# Substitutions in a minibinder against a Pseudomonas LprI family protein

The target was a Pseudomonas protein of the LprI lysozyme inhibitor family, possibly a single domain of it.

Target sequence: MRFYLFAFGLTALVAFQPAFAMDEEDYSATFNTCLDESKGTTRDMLSCISAETKLQDTRLNEAYQNTMATFSDLQKAKLKETQRLWIKYRDANCSLYTNATGGTIDALNTASCLLDMTKARADELSRFTEQDPSL

Starting binder, 69 residues: MRRGSVMARIRRVVKRNVDRALARMREEGVSEAPGVTVDYDNLTITDAEGRRYDLLEFYARFPRYAEDR

Predicted structure:
């Protein structure tokens, strides 16, 4: 009789899964190249952020519509309301950076907040349709 | 409050460009370069006299060093 002692694997799946685990690789290659080639000016970096925000807004709208197409009438109503609340929250939350220091960094902080939140929401909604198409 | 990953990328780009610009300014003997310190958390610069200004205004002050090539 052979017995294996499997004492390993009690490593907690303490998923510090942070939304904060998002890194540079989660944005488009075009965005990464745009930032890497920028002159480090506010104008150039805001242009890079604006282009990526349009891409992530498109992803969000597609994820929203795909999820709506699969949801029951009850769940559609919930999603519609949460999305309206989320838009208001995003705009209010990112406005905390407007005029926060009085420097031009305030525009970068505001735009970066909007991009980060829009991508995170697109990722969140995409999970409703990517994991189980039978739902 | 956590900082977003976009600002982390922005700080890295700014750091690369500013470090390169300051190195070039020191090489060329620009008198403002030796005493400069940078606060990357707030994107501000402090000169040798202790004056603080917006780091993004750095390129307006030193336009010759704003090019990244």
């Amino acid at each position: 009789m052979r017995f294996y002692l499997f004492a390993f694997g009690l490593t907690a799946l303490v998923a510090f899964q942070p939304a904060f685990a998002m890194d540079e690789e989660d944005y488009s290659a075009t965005f990464n190249t745009c930032l890497d080639e920028s002159k480090g000016t506010t104008r150039d970096m805001l242009s890079c952020i604006s282009a990526e925000t349009k891409l992530q807004d498109t992803r969000l709208n597609e994820a929203y519509q795909n999820t709506m197409a699969t949801f029951s009438d009850l769940q559609k109503a919930k999603l519609k309301e949460t999305q309206r609340l989320w838009i208001k929250y995003r705009d209010a939350n990112c406005s905390l950076y407007t005029n926060a220091t009085g420097g031009t960094i305030d525009a970068l902080n505001t735009a970066s907040c909007l991009l980060d939140m829009t991508k995170a929401r697109a990722d969140e909604l995409s999970r409703f349709t990517e994991q189980d198409p039978s739902l | 409050m956590r900082r977003g990953s976009v600002m982390a990328r922005i700080r890295r780009v700014v750091k690369r460009n500013v470090d390169r610009a300051l190195a070039r300014m020191r090489e060329e003997g620009v008198s403002e370069a030796p005493g400069v310190t940078v606060d990357y958390d707030n994107l501000t610069i402090t000169d040798a006299e202790g004056r603080r200004y917006d780091l993004l205004e750095f390129y307006a002050r030193f336009p010759r060093y704003a090019e990244d090539r």

The site was mostly helical. It combined hydrophobic target side chains, including Phe31, Leu35, Met45, Ile49, Ile105, Leu108 and Leu115, with polar ones such as Asn32, Asp36, Thr104 and Asp116, and a loop containing Lys39 and Gly40. The binder laid its first helix across this surface, with further contacts from its strands and second helix.

Nothing here was measured: all structures and binding effects are computational predictions. Each design was made from the best one so far, the incumbent, and compared with it.

## Design 1: A60L

A60L was predicted to leave binding about the same, so the starting binder remained the incumbent. Position 60, in the binder's second helix, made no steady target contact as either alanine or leucine. The larger hydrophobic side chain apparently had nothing to bury itself against.

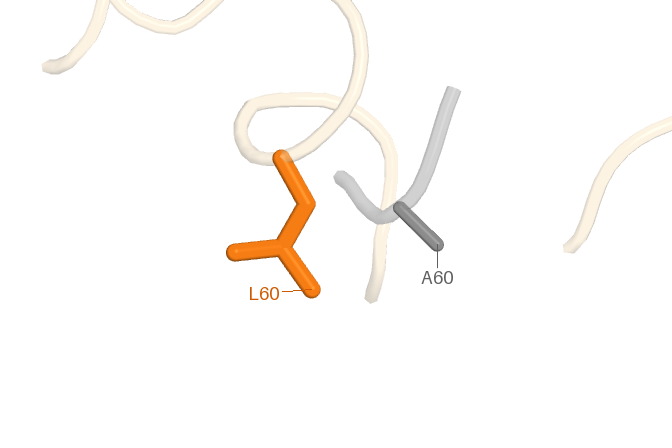
A60L, with the old side chain in gray and the new in orange; target residues, blue in these close-ups, are too distant to be drawn here. Each close-up shows one of several predicted models, with close polar atoms joined by dashes; the discussion ignores those that don't recur across predictions.

## Design 2: I10F/L43A

The I10F/L43A design was predicted to bind worse and was dropped. In the incumbent, Ile10 of the first helix packed against target Met45 and Ile49, while Leu43 of the second strand met target Ile105. The variant could not be placed confidently on the target. With one hydrophobic contact residue enlarged and another shortened, either could have been responsible.

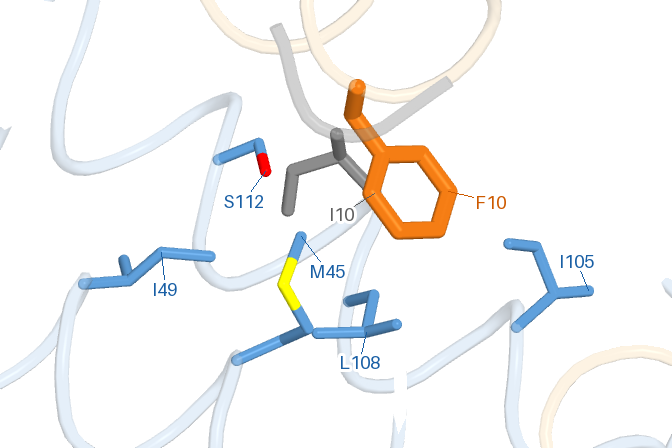
I10F with target Met45, Ile49, Ile105, Leu108 and Ser112.

## Design 3: I10F

On its own, I10F was expected to reduce affinity, and it was not kept. The binding pose was again uncertain. Phenylalanine is hydrophobic, but its broad, rigid ring may not fit the space that isoleucine occupied against target Met45 and Ile49. This substitution was enough to cause a predicted loss, leaving the effect of L43A unknown.

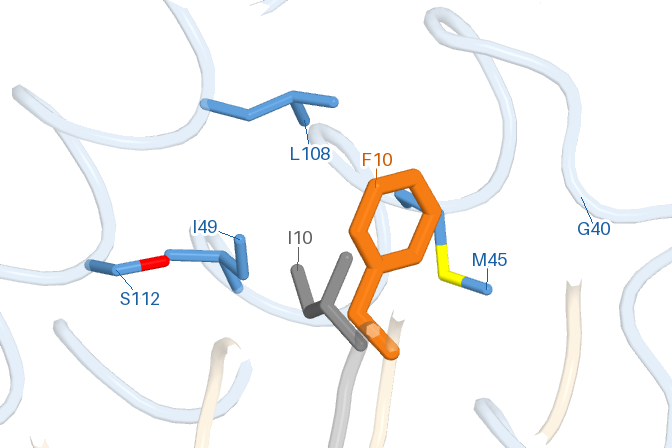
I10F with target Gly40, Met45, Ile49, Leu108 and Ser112.

## Design 4: V14G

Worse binding was predicted for V14G, and the incumbent stood. Binder Val14, a helical turn beyond Ile10, packed against target Met45, whereas glycine only grazed it. The substitution probably uncovered part of the methionine, and glycine's flexibility may also have weakened the helix.

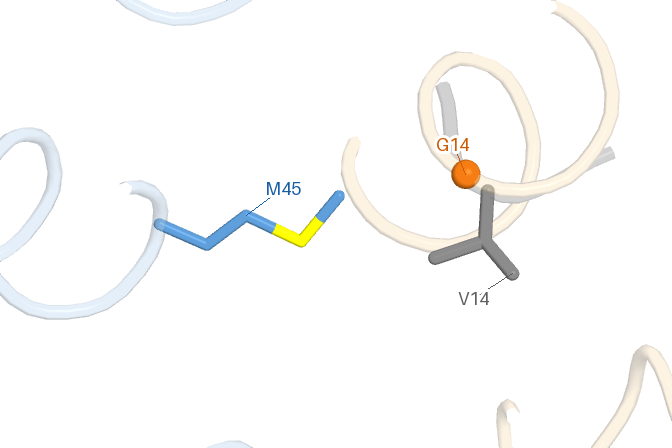
V14G with target Met45.

## Design 5: L56A

L56A made little difference to predicted affinity and was not adopted. Leu56, in the binder's second helix, had rested on target Thr104 and Leu108, and alanine kept neither contact. Binder Asn17 also lost its hydrogen bond to the backbone of target Ser38. The leucine's packing therefore seemed dispensable, despite its hydrophobic character.

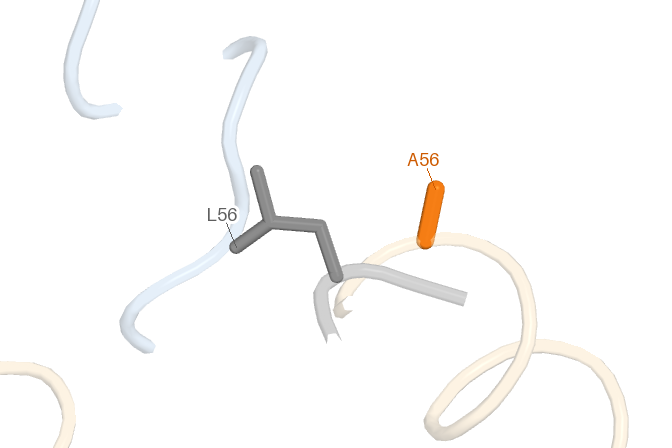
L56A, with the old binder overlaid on the new pose and no target residue near enough to draw.

## Design 6: R12I

The R12I design was predicted to bind about as well as the incumbent, which stayed. Arg12 in the first helix had formed a salt bridge with target Glu24, while isoleucine found no steady partner. Exposed charge pairs compete with water and often contribute little, which may explain why this one could be spared.

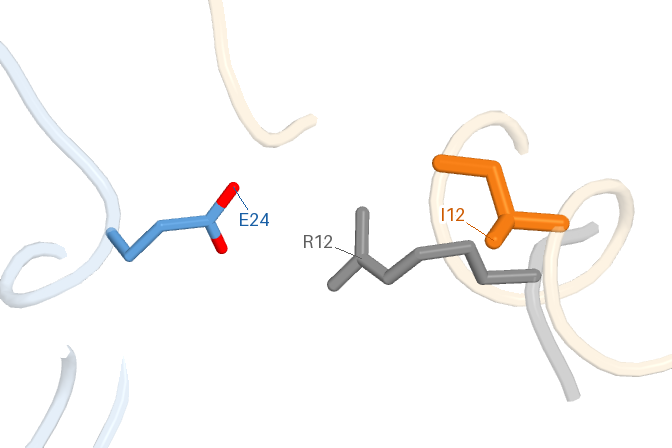
R12I with target Glu24.

## Design 7: V6G

V6G was expected to reduce affinity sharply and was discarded. Val6, at the start of the binder's first helix, nestled among target Tyr27, Phe31, Ile49, Ser112, Leu115 and Asp116, and its backbone hydrogen-bonded to Asp116. With glycine there, no reliable pose emerged. The valine likely served as an anchor, and removing its side chain would leave a largely hydrophobic pocket empty.

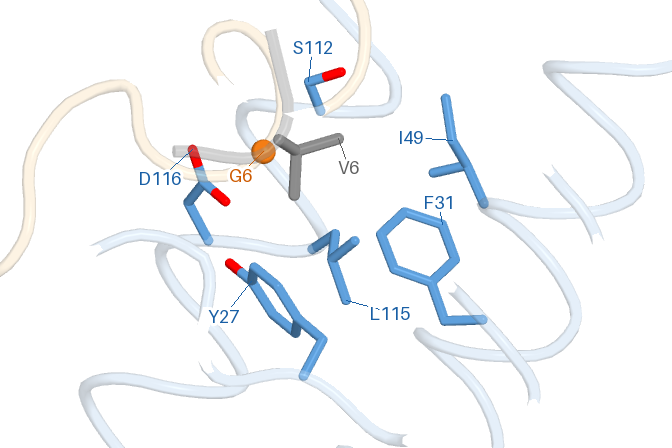
V6G with target Tyr27, Phe31, Ile49, Ser112, Leu115 and Asp116.

## Design 8: G4L

Predicted binding was essentially unchanged by G4L, which was not carried forward. In the binder's N-terminal loop, Gly4 had brushed target Asp116, and leucine brushed target Glu25 instead. Elsewhere, binder Leu56 gained packing on target Thr42, and binder Arg16 stopped packing on target Asp36. The acidic surroundings of position 4 seemed to offer a leucine little.

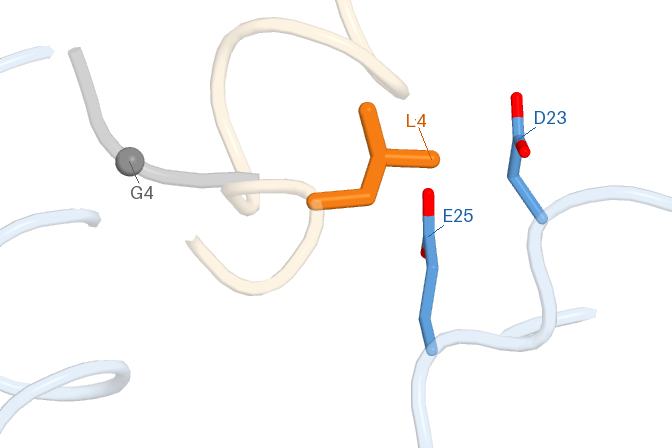
G4L with target Asp23 and Glu25, the old binder overlaid on the new pose.

## Design 9: R9K

R9K was expected to enhance affinity, and this design became the incumbent. Arg9 in the first helix had packed on target Glu24 and Leu35 and hydrogen-bonded to target Asn32. Lysine kept the Leu35 and Asn32 contacts and traded Glu24 for a salt bridge with target Asp26. Its slimmer side chain may have fitted better along the leucine while still delivering a positive charge. The predicted gain came despite binder Arg16 losing its packing on target Asp36 and binder Asn17 its bond to target Ser38.

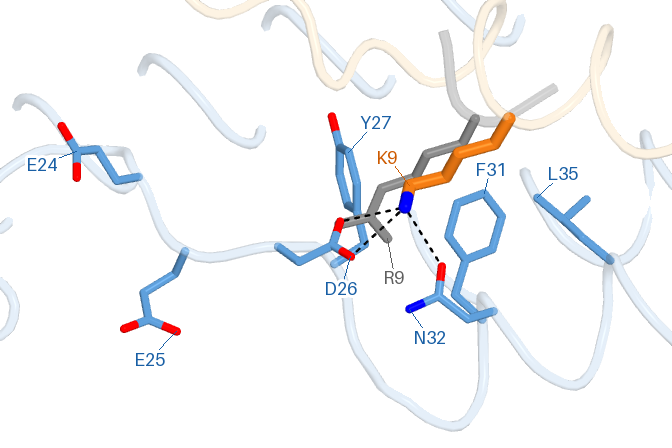
R9K with target Glu24, Asp26, Tyr27, Phe31, Asn32 and Leu35.

## Design 10: N17R

The N17R design was predicted to bind better and took over as incumbent, retaining R9K. Asn17, further along the first helix, had packed on target Lys39. Arginine did so too and added a hydrogen bond to the backbone of target Ser38. In the second helix, binder Glu57 gained packing on target Thr104, and binder Tyr59 on target Gly40. The benefit could thus have come from a wider adjustment of the pose rather than from arginine's own bond.

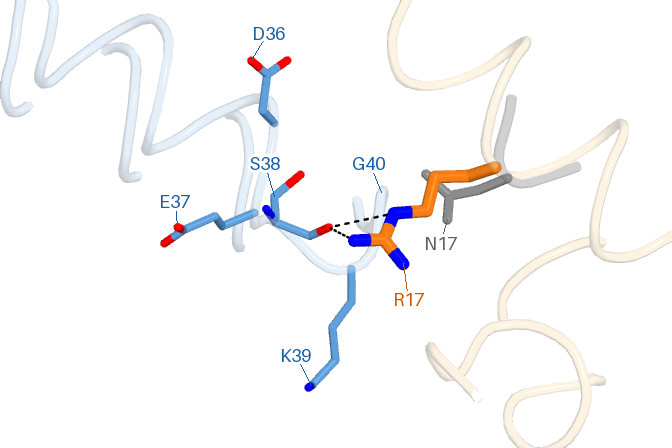
N17R with target Asp36, Glu37, Ser38, Lys39 and Gly40.

## Design 11: A8G/Y53K

Together, A8G/Y53K were expected to enhance affinity, and both were carried into the new incumbent. Neither binder position 8, in the first helix, nor position 53, in the third strand, touched the target steadily before or after. Contacts did not explain the gain. An effect on the binder's shape or charge was possible, but neither substitution could be credited alone.

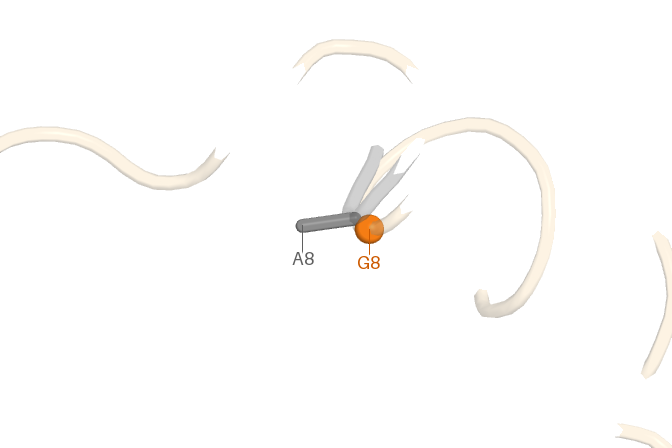
A8G, with no target residue close enough to be drawn.

## Design 12: R2L/V13I

Much worse binding was predicted for R2L/V13I, and the pair was rejected. Binder position 2, in the N-terminal loop, had no steady partner in either form, and Ile13 in the first helix packed on target Leu35 as valine had. However, binder Ile10 lost target Ile49, and binder Arg17 left target Lys39 and replaced Arg16 in bonding to the backbone of target Asp36. These changes suggested a shifted helix but did not show which substitution was responsible.

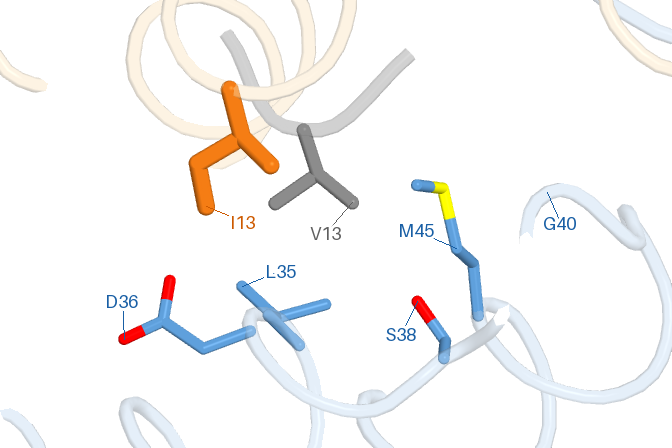
V13I with target Leu35, Asp36, Ser38, Gly40 and Met45.

## Design 13: I10S

I10S was expected to reduce affinity greatly, so the incumbent was retained. Binder Ile10 had lain against target Leu35, Met45 and Ile49, and the serine variant had no dependable pose. A small polar side chain would cover this hydrophobic patch poorly. Taken with I10F, the result suggested that the position needs both nonpolar character and a suitable shape.

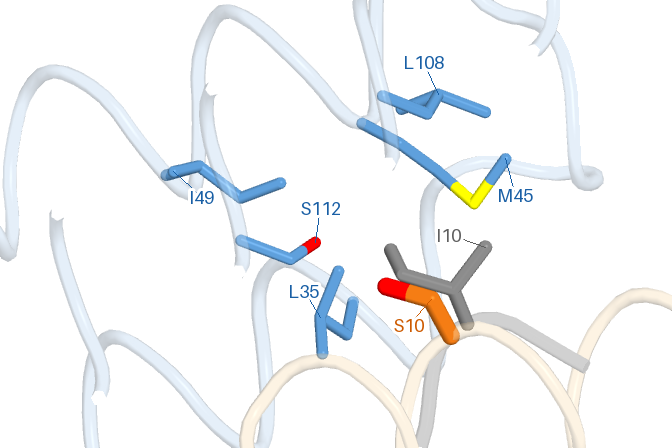
I10S with target Leu35, Met45, Ile49, Leu108 and Ser112.

## Design 14: E67L

The E67L design was predicted to bind worse and was set aside. In the binder's C-terminal loop, both glutamate and leucine packed on target Lys39, although binder Tyr59 lost its own packing on that lysine. No salt bridge had been seen for Glu67, but removing a negative charge beside a lysine may have cost some electrostatic attraction.

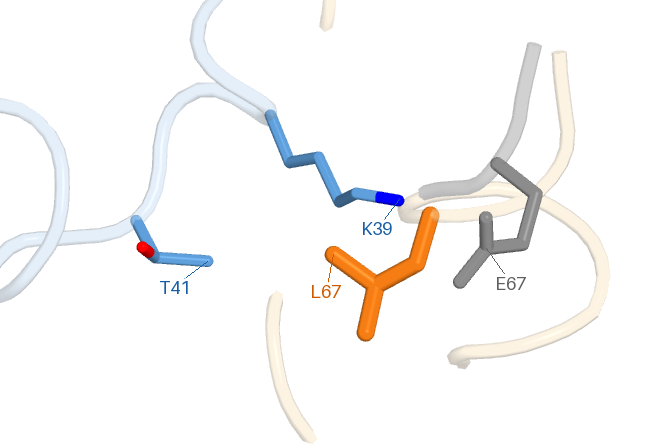
E67L with target Lys39 and Thr41.

## Design 15: R2I/R11Y

R2I/R11Y left predicted affinity about level, and neither substitution was kept. Binder Ile2 made only a glancing contact with target Tyr97, and Tyr11 in the first helix skimmed target Ile105 as arginine had. The backbone of binder Ser5 gained a hydrogen bond to target Asp116, while binder Ile10 lost target Ile49. Both substituted positions seemed too peripheral to bury much hydrophobic surface.

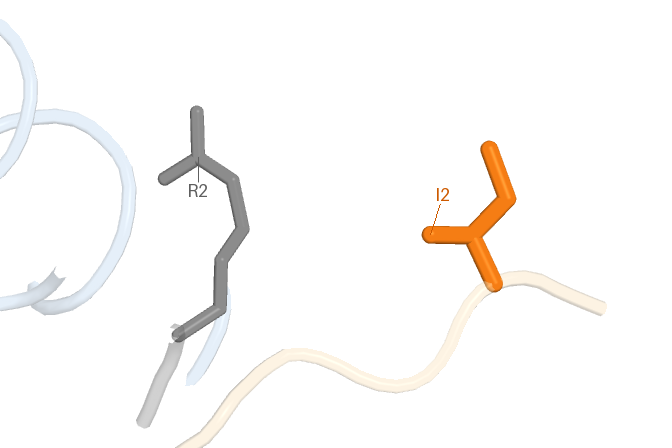
R2I, with the old binder overlaid on the new pose and no target residue within drawing range.

## Design 16: V13I/R17H

No clear change in binding was predicted for V13I/R17H, and the incumbent held. Binder Ile13 packed on target Asp36 as well as Leu35. Binder His17 stayed against target Lys39 but lacked arginine's bond to target Ser38. Nearby, binder Ile10 reached target Leu108, and binder Arg16 exchanged its backbone hydrogen bond with target Asp36 for a salt bridge. Isoleucine at position 13 was therefore tolerated in this combination, so the large predicted loss in design 12 could not simply be assigned to it.

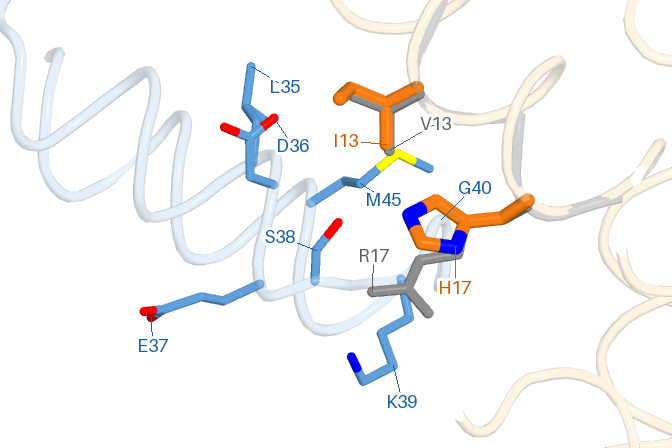
V13I/R17H with target Leu35, Asp36, Ser38, Lys39 and Met45.

## Design 17: V6T

The V6T design was predicted to bind about equally well and did not displace the incumbent. Binder Thr6 kept the packing on target Phe31, Ile49, Ser112 and Leu115 and the backbone bond to Asp116, and added a side-chain hydrogen bond to that aspartate. It lost target Tyr27, which binder Lys9 picked up. Threonine shares valine's branched shape, so it probably still filled the pocket, with the new bond offsetting the cost of burying a hydroxyl.

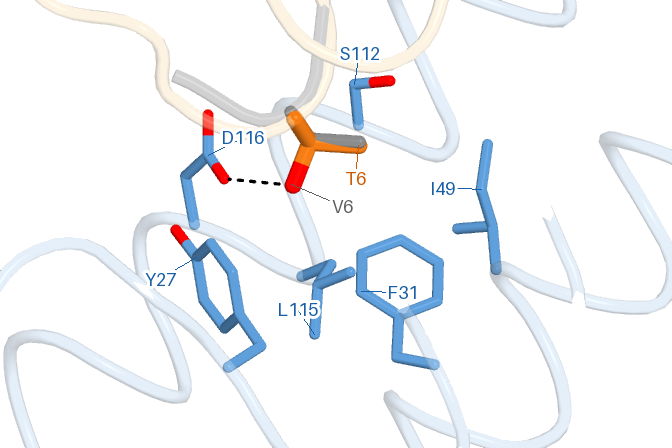
V6T with target Tyr27, Phe31, Ile49, Ser112, Leu115 and Asp116.

## Design 18: Y59R

Y59R was expected to reduce affinity substantially and was not retained. Tyr59, in the binder's second helix, had packed on target Lys39 and Gly40 and hydrogen-bonded to the Lys39 backbone. Arginine preserved the bond but lost the packing. Contacts also shifted along the first helix, where Ile10 lost target Ile49 and Arg17 left target Lys39. The flat ring probably suited the exposed backbone at glycine, whereas arginine brought a like charge near the lysine.

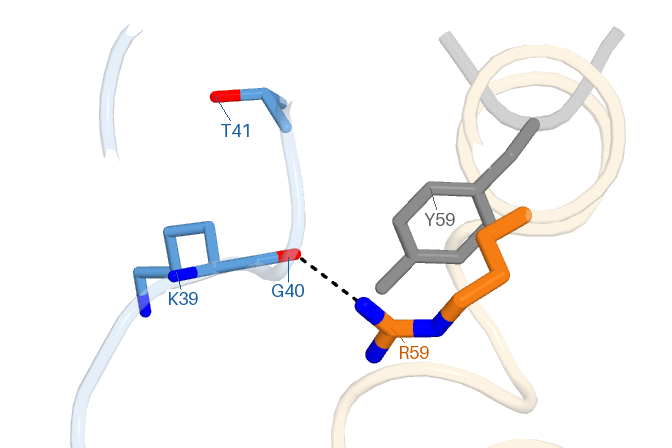
Y59R with target Lys39, Gly40 and Thr41.

## Design 19: R17N

Better binding was predicted for R17N, which restored the starting residue and gave the new incumbent. Binder Asn17 packed on target Lys39 without arginine's bond to target Ser38. Binder Arg16 swapped its backbone hydrogen bond with target Asp36 for a salt bridge, and binder Tyr59 stopped packing on Lys39. The opposite substitution had also been favored in design 10, before A8G/Y53K was added. The preference may depend on that background, and the contacts did not establish either residue as inherently superior.

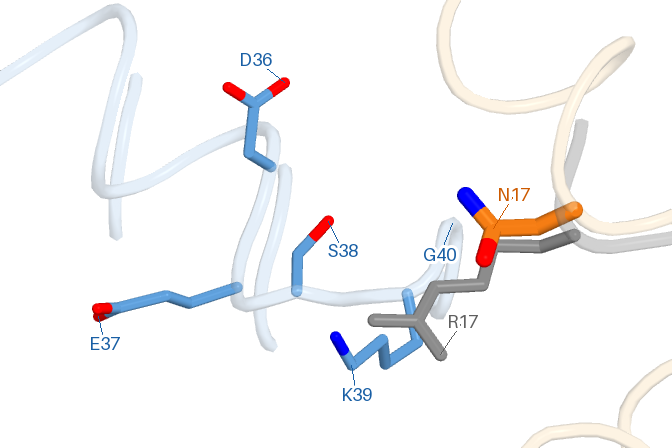
R17N with target Asp36, Glu37, Ser38, Lys39 and Gly40.

## The best design

Design 19 was the best overall, differing from the start by A8G/R9K/Y53K. It was predicted to bind far better than the starting binder, and its modelled interface was confident.

Final sequence: MRRGSVMGKIRRVVKRNVDRALARMREEGVSEAPGVTVDYDNLTITDAEGRRKDLLEFYARFPRYAEDR

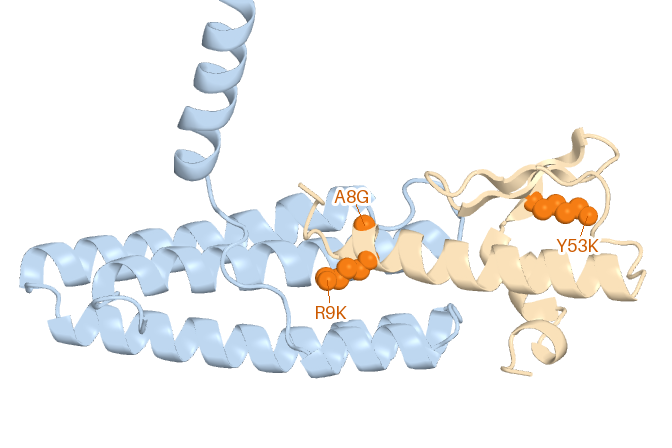
The final complex, with the target in pale blue, the binder in pale orange and side chains that differ from the start as orange spheres.

## What the target wants from a binder

The predictions favored a helix that seats compact side chains on the target's hydrophobic surface. Binder position 6 needed a small branched residue, valine or threonine, in the pocket around target Phe31, Ile49 and Leu115. Position 10 favored isoleucine against target Leu35, Met45, Ile49 and Leu108, and position 14 favored valine over glycine against Met45. Binder Met7, Val13 and Leu43 extended the packing, and binder Asp54 hydrogen-bonded to target Thr104, although none was tested alone.

Around this core, the predictions favored lysine at binder position 9, lying along target Leu35 and bonding to target Asn32. At the target's Lys39–Gly40 loop, they favored binder Tyr59 and the acidic Glu67. In the final model, binder Asp68 also paired with target Lys39, and binder Arg16 with target Asp36. Position 17 showed no consistent preference, and Gly8 and Lys53 were supported only as a pair.

Added hydrophobic bulk at binder positions 4 and 60 brought no predicted benefit, and the contacts of binder Arg12 and Leu56 appeared expendable. The substitutions to avoid, by these predictions, were glycine at 6 or 14, phenylalanine or serine at 10, arginine at 59, leucine at 67, and the R2L/V13I combination.